An exposed phenylalanine on a helix, amid leucines and isoleucines, marks this site on a winged helix-turn-helix transcriptional regulator from Bifidobacterium. The binder is a 64-residue minibinder.

Target sequence: MRKTVIRRGEPPIISEILSALSDPTRREILESLRERSMSAGEISSMLQMKPSAVSYHLSYLYDSGLICRMRQENRLIYRLNLTAIDELIVYFVNLSKNDGTQSHDFSEKKE

Starting binder: DEEEEEEEERRKLRERFIEKVLKLLFEFKEPNGNLSPSEWEELSKSISRLYKEYLKKVKKIESQ

Here is the predicted structure of the unmutated complex.
Amino acid sequence: MRKTVIRRGEPPIISEILSALSDPTRREILESLRERSMSAGEISSMLQMKPSAVSYHLSYLYDSGLICRMRQENRLIYRLNLTAIDELIVYFVNLSKNDGTQSHDFSEKKE
Amino acid sequence: DEEEEEEEERRKLRERFIEKVLKLLFEFKEPNGNLSPSEWEELSKSISRLYKEYLKKVKKIESQ
Repeated sequence: MRKTVIRRGEPPIISEILSALSDPTRREILESLRERSMSAGEISSMLQMKPSAVSYHLSYLYDSGLICRMRQENRLIYRLNLTAIDELIVYFVNLSKNDGTQSHDFSEKKE
Repeated sequence: DEEEEEEEERRKLRERFIEKVLKLLFEFKEPNGNLSPSEWEELSKSISRLYKEYLKKVKKIESQ
């Protein structure tokens, strides 16, 4: 896992995460995945969406880092990427704590 | 089984915390993910408040 920071201590995912959250359909998908993991077919059925539209939004969310996927049987199962959300939370918490934002260390540097 | 119940409580607390954070983030409808400086500050303060509340609940579970 090369969660290597391209910028100084800020994951590049924050603006991508916010952009991904700007679409109401992707927000619905995220709410569903917050409750349980699902395949693309399950998401299509639950939200009554065309498979191609679901696939597009899942790719967008995956590229932003907000969801993970794993292969189970012959299907991809998606779930919320809680690690990425934790990193987002820590980033904002540290911003509110640091009045100076000097040599601020992100709360977690993992590889 | 006590460890299992404690883990379940922690998991539920984290799930509810994540839910609150996501709902807060959903209020910022920026198409390109750009927030004004004041929006960044408000988001940071709100997330920090939710995080502090979450940590208090976790510490209650762990400090018994």

All structures and binding outcomes here are computed predictions, not measurements. Each round alters the best design so far, called the reference, and is compared with it. Substitutions are always in the binder.

## Round 1: Leu43

Glutamine goes in place of Leu43, a second-helix residue resting against the target's Phe92. Set against the reference, the variant is a weaker predicted binder. No reliable complex emerges, and a polar amide probably suits the aromatic ring less than leucine does.

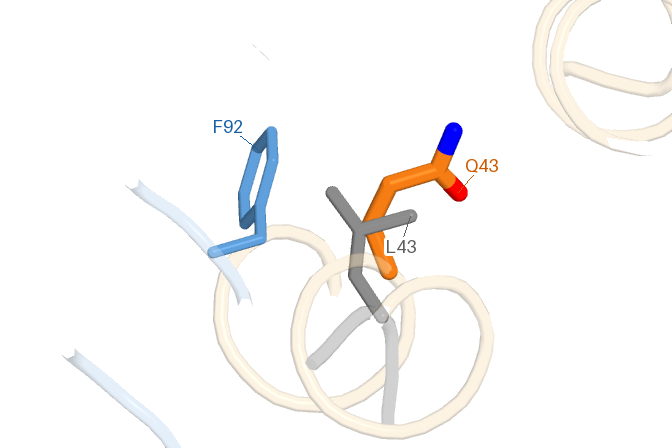
Glutamine in place of Leu43 near the target's Phe92, with the old side chain gray, the new one orange and target residues blue. Dashes in these pictures mark polar contacts in a single prediction; the text counts only contacts that most of the models share.

## Round 2: Glu19

Arginine goes in place of Glu19, which forms a salt bridge from the first helix to the target's Arg34. The substitution confers diminished predicted binding. The binder's placement becomes uncertain, plausibly because positive charges now face each other.

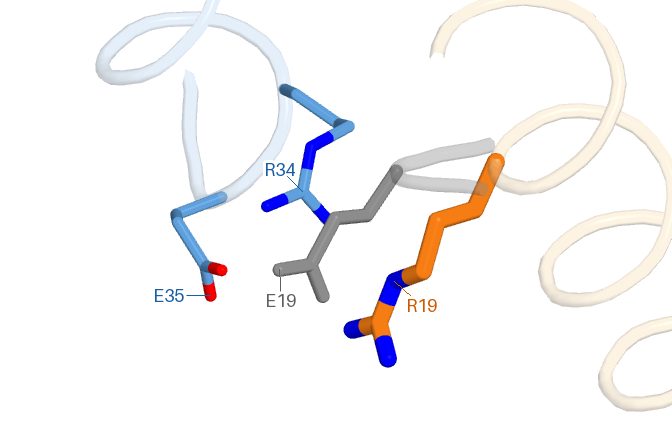
Arginine in place of Glu19, with the target's Arg34 and Glu35.

## Round 3: Phe17

Tyrosine goes in place of Phe17, a first-helix contact for the target's Ile89. The variant probably binds worse, by prediction. It has no dependable docked structure, and the added hydroxyl may be unwelcome beside a nonpolar side chain.

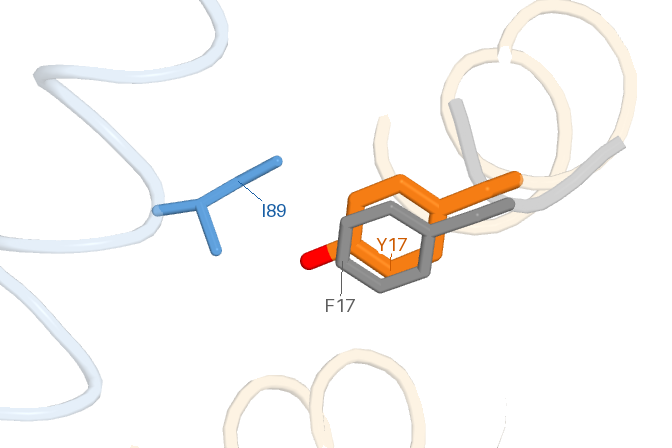
Tyrosine in place of Phe17, with the target's Ile89.

## Round 4: Glu15

Valine goes in place of Glu15, which has no lasting target contact. The binder is then expected to grip more loosely than the reference, and its position is unresolved. Contacts do not explain this, though valine's poor fit in helices may matter.

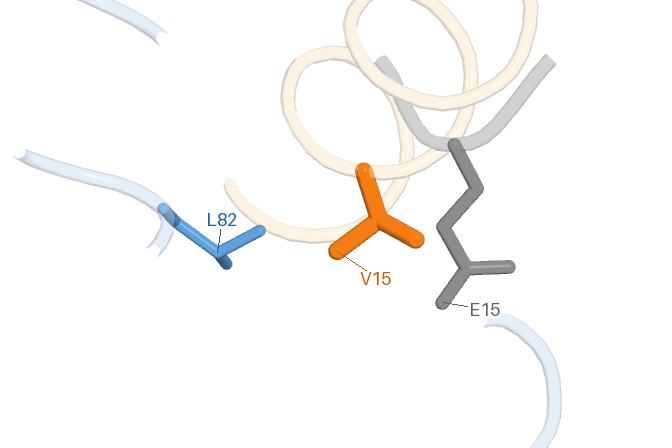
Valine in place of Glu15, with the target's Leu82.

## Round 5: Glu19

Alanine goes in place of Glu19, the salt-bridge partner of the target's Arg34. This is expected to leave affinity about intact, and the reference stays. Alanine still touches Arg34, suggesting that the bridge is dispensable and that round 2 suffers from what arginine adds.

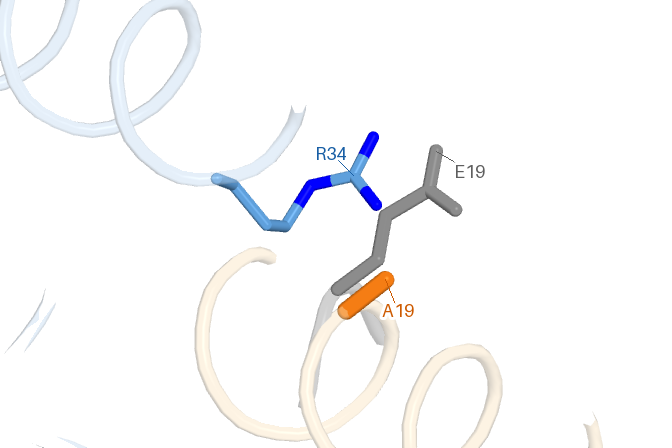
Alanine in place of Glu19, with the target's Arg34.

## Round 6: Gly33

Phenylalanine goes in place of Gly33, a loop residue that only grazes the target's Ser15, Leu18 and Ser19. The variant is a stronger predicted binder and becomes the reference.

The ring lies against the target's Leu18, Leu21 and Ser22, likely covering surface that glycine leaves bare. The backbones of binder Phe26 and Phe28 gain hydrogen bonds to the target's Arg27, and binder Asn32 gains one to the target's Ser19. In exchange, binder Ile18 leaves the target's Leu82, and binder Leu25 and Phe26 leave its Leu21.

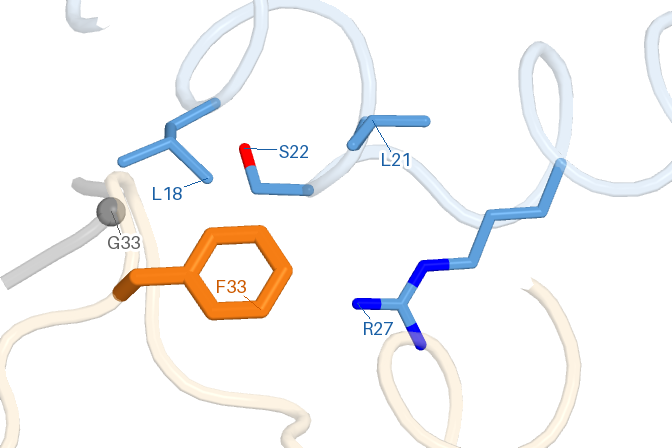
Phenylalanine in place of Gly33, with the old binder overlaid on the new pose and the target's Leu18, Leu21, Ser22 and Arg27.

## Round 7: Phe17

Isoleucine goes in place of Phe17, next to the target's Ile89. It confers improved predicted binding and is carried forward. The Ile89 contact persists, while binder Ile18 regains the target's Leu82 and binder Phe26 its Leu21. A smaller nonpolar side chain may let the helix seat better, consistent with tyrosine's poorer showing.

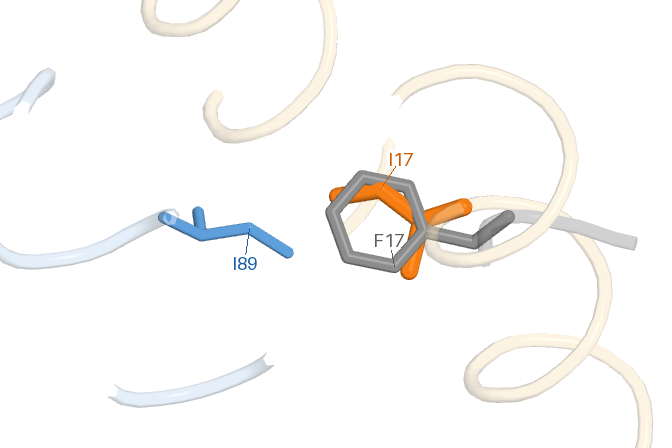
Isoleucine in place of Phe17, with the target's Ile89.

## Round 8: Leu35 and Ser48

Proline goes in place of loop residue Leu35, now without a steady target contact, and alanine in place of Ser48, which brushes the target's Phe92, Val93 and Ser96. The variant is predicted to bind far worse.

Ala48 meets the target's Val93 and Pro35 makes no steady contact, while the binder loop loses the hydrogen bonds from Phe28 to the target's Arg27 and from Asn32 to its Ser19. Proline may distort the loop, but the substitutions are not tested separately.

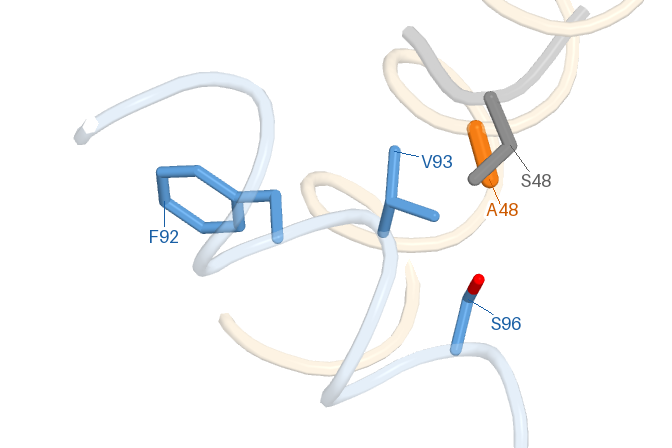
Alanine in place of Ser48, with the target's Phe92, Val93 and Ser96.

## Round 9: Phe28

Glutamine goes in place of Phe28, whose backbone hydrogen-bonds to the target's Arg27. The modelled grip is far looser than the reference's, with no trustworthy binding mode. Glutamine offers the same backbone, so the contact does not explain the loss. Perhaps the ring supports the loop's shape.

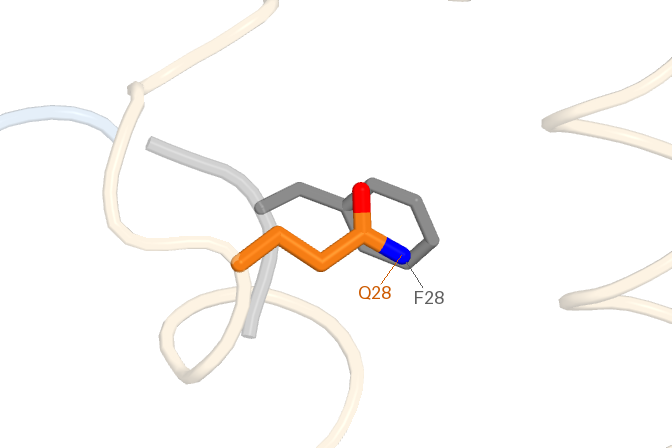
Glutamine in place of Phe28, overlaid on the earlier design's pose, with no target residue near enough to draw.

## Round 10: Glu8 and Ser44

Isoleucine goes in place of Glu8, which makes no regular target contact, and alanine in place of Ser44, which sits against the target's Phe92, Leu95 and Ser96. The pair is expected to raise affinity, and both enter the reference.

Ala44 keeps the same neighbors, and Ile8 stays clear of the target. Alanine favors helices and may suit this largely nonpolar patch, but neither substitution can be credited alone.

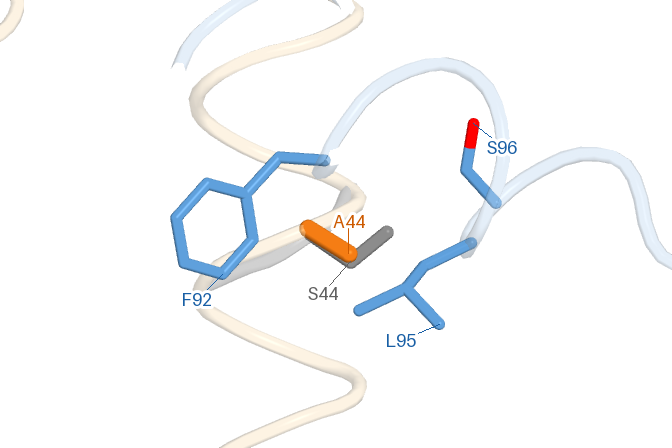
Alanine in place of Ser44, with the target's Phe92, Leu95 and Ser96.

## Round 11: Glu19

Lysine goes in place of Glu19, still paired with the target's Arg34. The variant is a weaker predicted binder than the reference. Lysine brings like charge close to Arg34, and binder Phe26, Phe28 and Phe33 lose contacts with the target's Leu21, Arg27 and Ser22, respectively. Repulsion would account for both lysine and arginine faring worse than alanine.

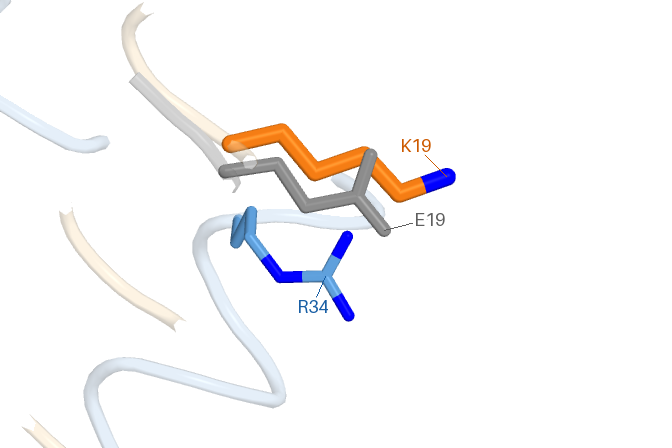
Lysine in place of Glu19, with the target's Arg34.

## Round 12: Phe26 and Leu43

Aspartate goes in place of Phe26, which touches the target's Leu21, Arg27, Leu30 and Glu31, and tyrosine in place of Leu43, beside the target's Phe92. Together they confer greatly diminished predicted binding, and no convincing complex forms. Aspartate trades a broad nonpolar face for a charge near Glu31, and tyrosine may crowd Phe92. Either could be responsible.

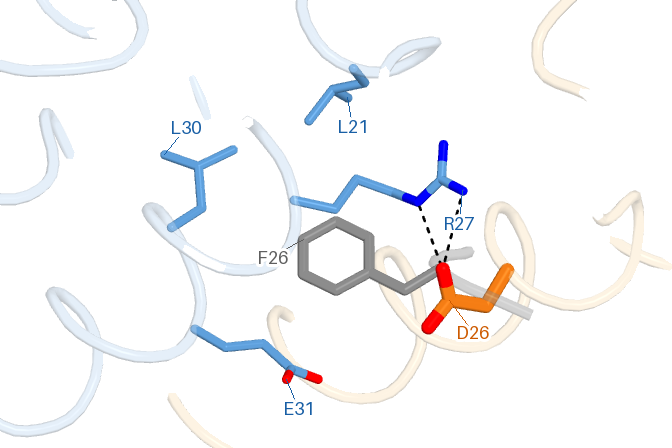
Aspartate in place of Phe26, with the target's Leu21, Arg27, Leu30 and Glu31.

## Round 13: Ile18

Leucine goes in place of Ile18, which nestles against the target's Leu82 and Ile85. The variant is predicted to bind much worse, and the docking is left in doubt. The two side chains share size and chemistry, so the position of the branch probably matters here.

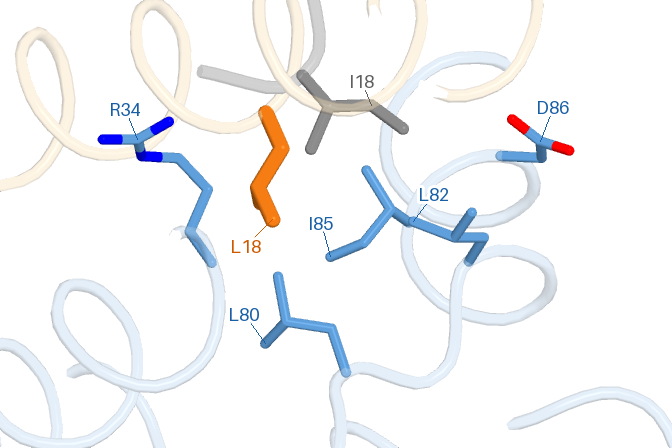
Leucine in place of Ile18, with the target's Arg34, Leu80, Leu82, Ile85 and Asp86.

## Round 14: Arg14

Histidine goes in place of Arg14, which touches the target's Leu82 and forms a salt bridge with its Asp86. The binder is then expected to grip more tightly, and this variant becomes the reference. Histidine keeps the Leu82 contact, and both rests against and hydrogen-bonds to Asp86. A compact ring may serve these neighbors with less flexibility to give up than arginine.

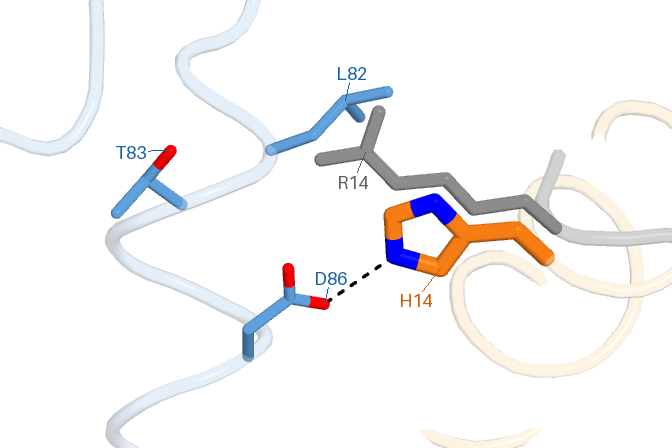
Histidine in place of Arg14, with the target's Leu82, Thr83 and Asp86.

## Round 15: Phe33

Tyrosine goes in place of Phe33, which covers the target's Leu18, Leu21 and Ser22. This is expected to leave affinity about the same, so phenylalanine stays. Tyrosine keeps those contacts and adds a hydrogen bond to the target's Arg27, suggesting that the ring supplies most of the benefit.

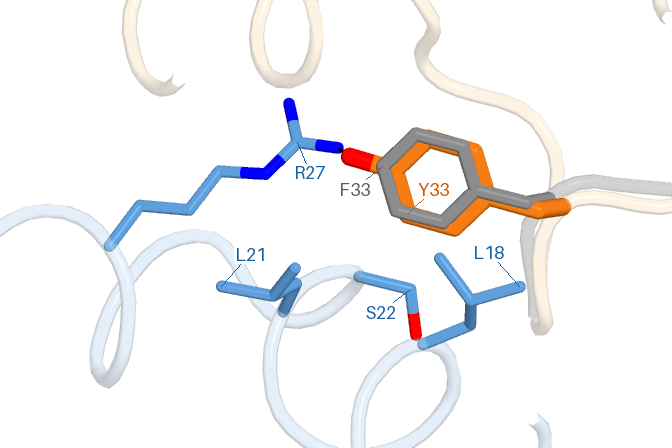
Tyrosine in place of Phe33, with the target's Leu18, Leu21, Ser22 and Arg27.

## Round 16: Lys29 and Trp40

Valine goes in place of Lys29, a positive charge near the target's Arg27, and leucine in place of Trp40, which spans the target's Leu18 and Phe92. The variant is a roughly equivalent predicted binder, and the reference stands.

The binder shifts, with Val29 meeting the target's Leu21 and Ser22 and Leu40 keeping only Phe92. Binder Leu22, Leu25 and Leu35 reach the target's Leu80, Leu21 and Leu18, respectively. Binder His14 leaves the target's Leu82, and binder Phe26 loses its hydrogen bond to Arg27 and its contact with Glu31. Gains and losses may cancel.

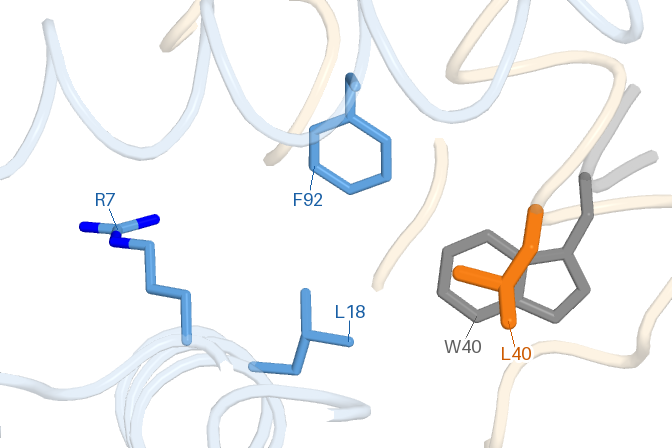
Leucine in place of Trp40, with the target's Arg7, Leu18 and Phe92.

## What the target wants

The best design is that of round 14, carrying Ile8, His14, Ile17, Phe33 and Ala44. Its modelled interface is confident, and its predicted binding is far better than at the start.

Final binder: DEEEEEEIERRKLHERIIEKVLKLLFEFKEPNFNLSPSEWEELAKSISRLYKEYLKKVKKIESQ

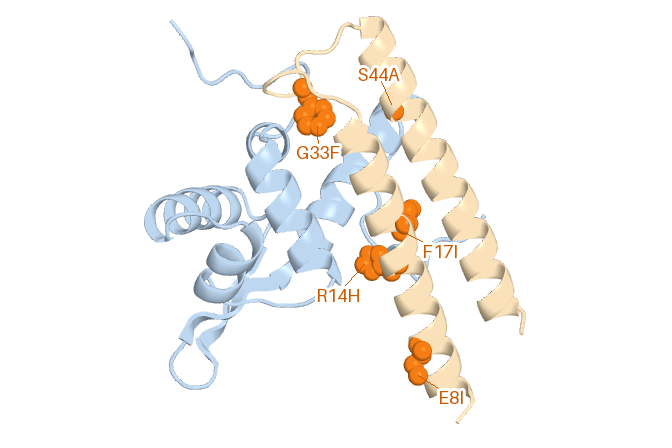
The final complex, target pale blue and binder pale orange, with side chains that differ from the start as orange spheres.

The predictions favor nonpolar cover for the target's Ile89, Phe92 and Val93, supplied by binder Ile17, Val21, Trp40, Leu43, Ala44, Ile47 and Tyr51. They prefer isoleucine to an aromatic ring at binder position 17, isoleucine to leucine at 18, and histidine at 14, facing the target's Asp86. An aromatic ring at 33 suits the target's Leu18 and Leu21, and the backbones of binder Phe26 and Phe28 engage its Arg27. Binder position 19 accepts glutamate or alanine.

The predictions disfavor positive charge at binder position 19, glutamine at 28 or 43, and valine at 15. Aspartate at 26 with tyrosine at 43, and proline at 35 with alanine at 48, are combinations to avoid, though their individual effects are unknown.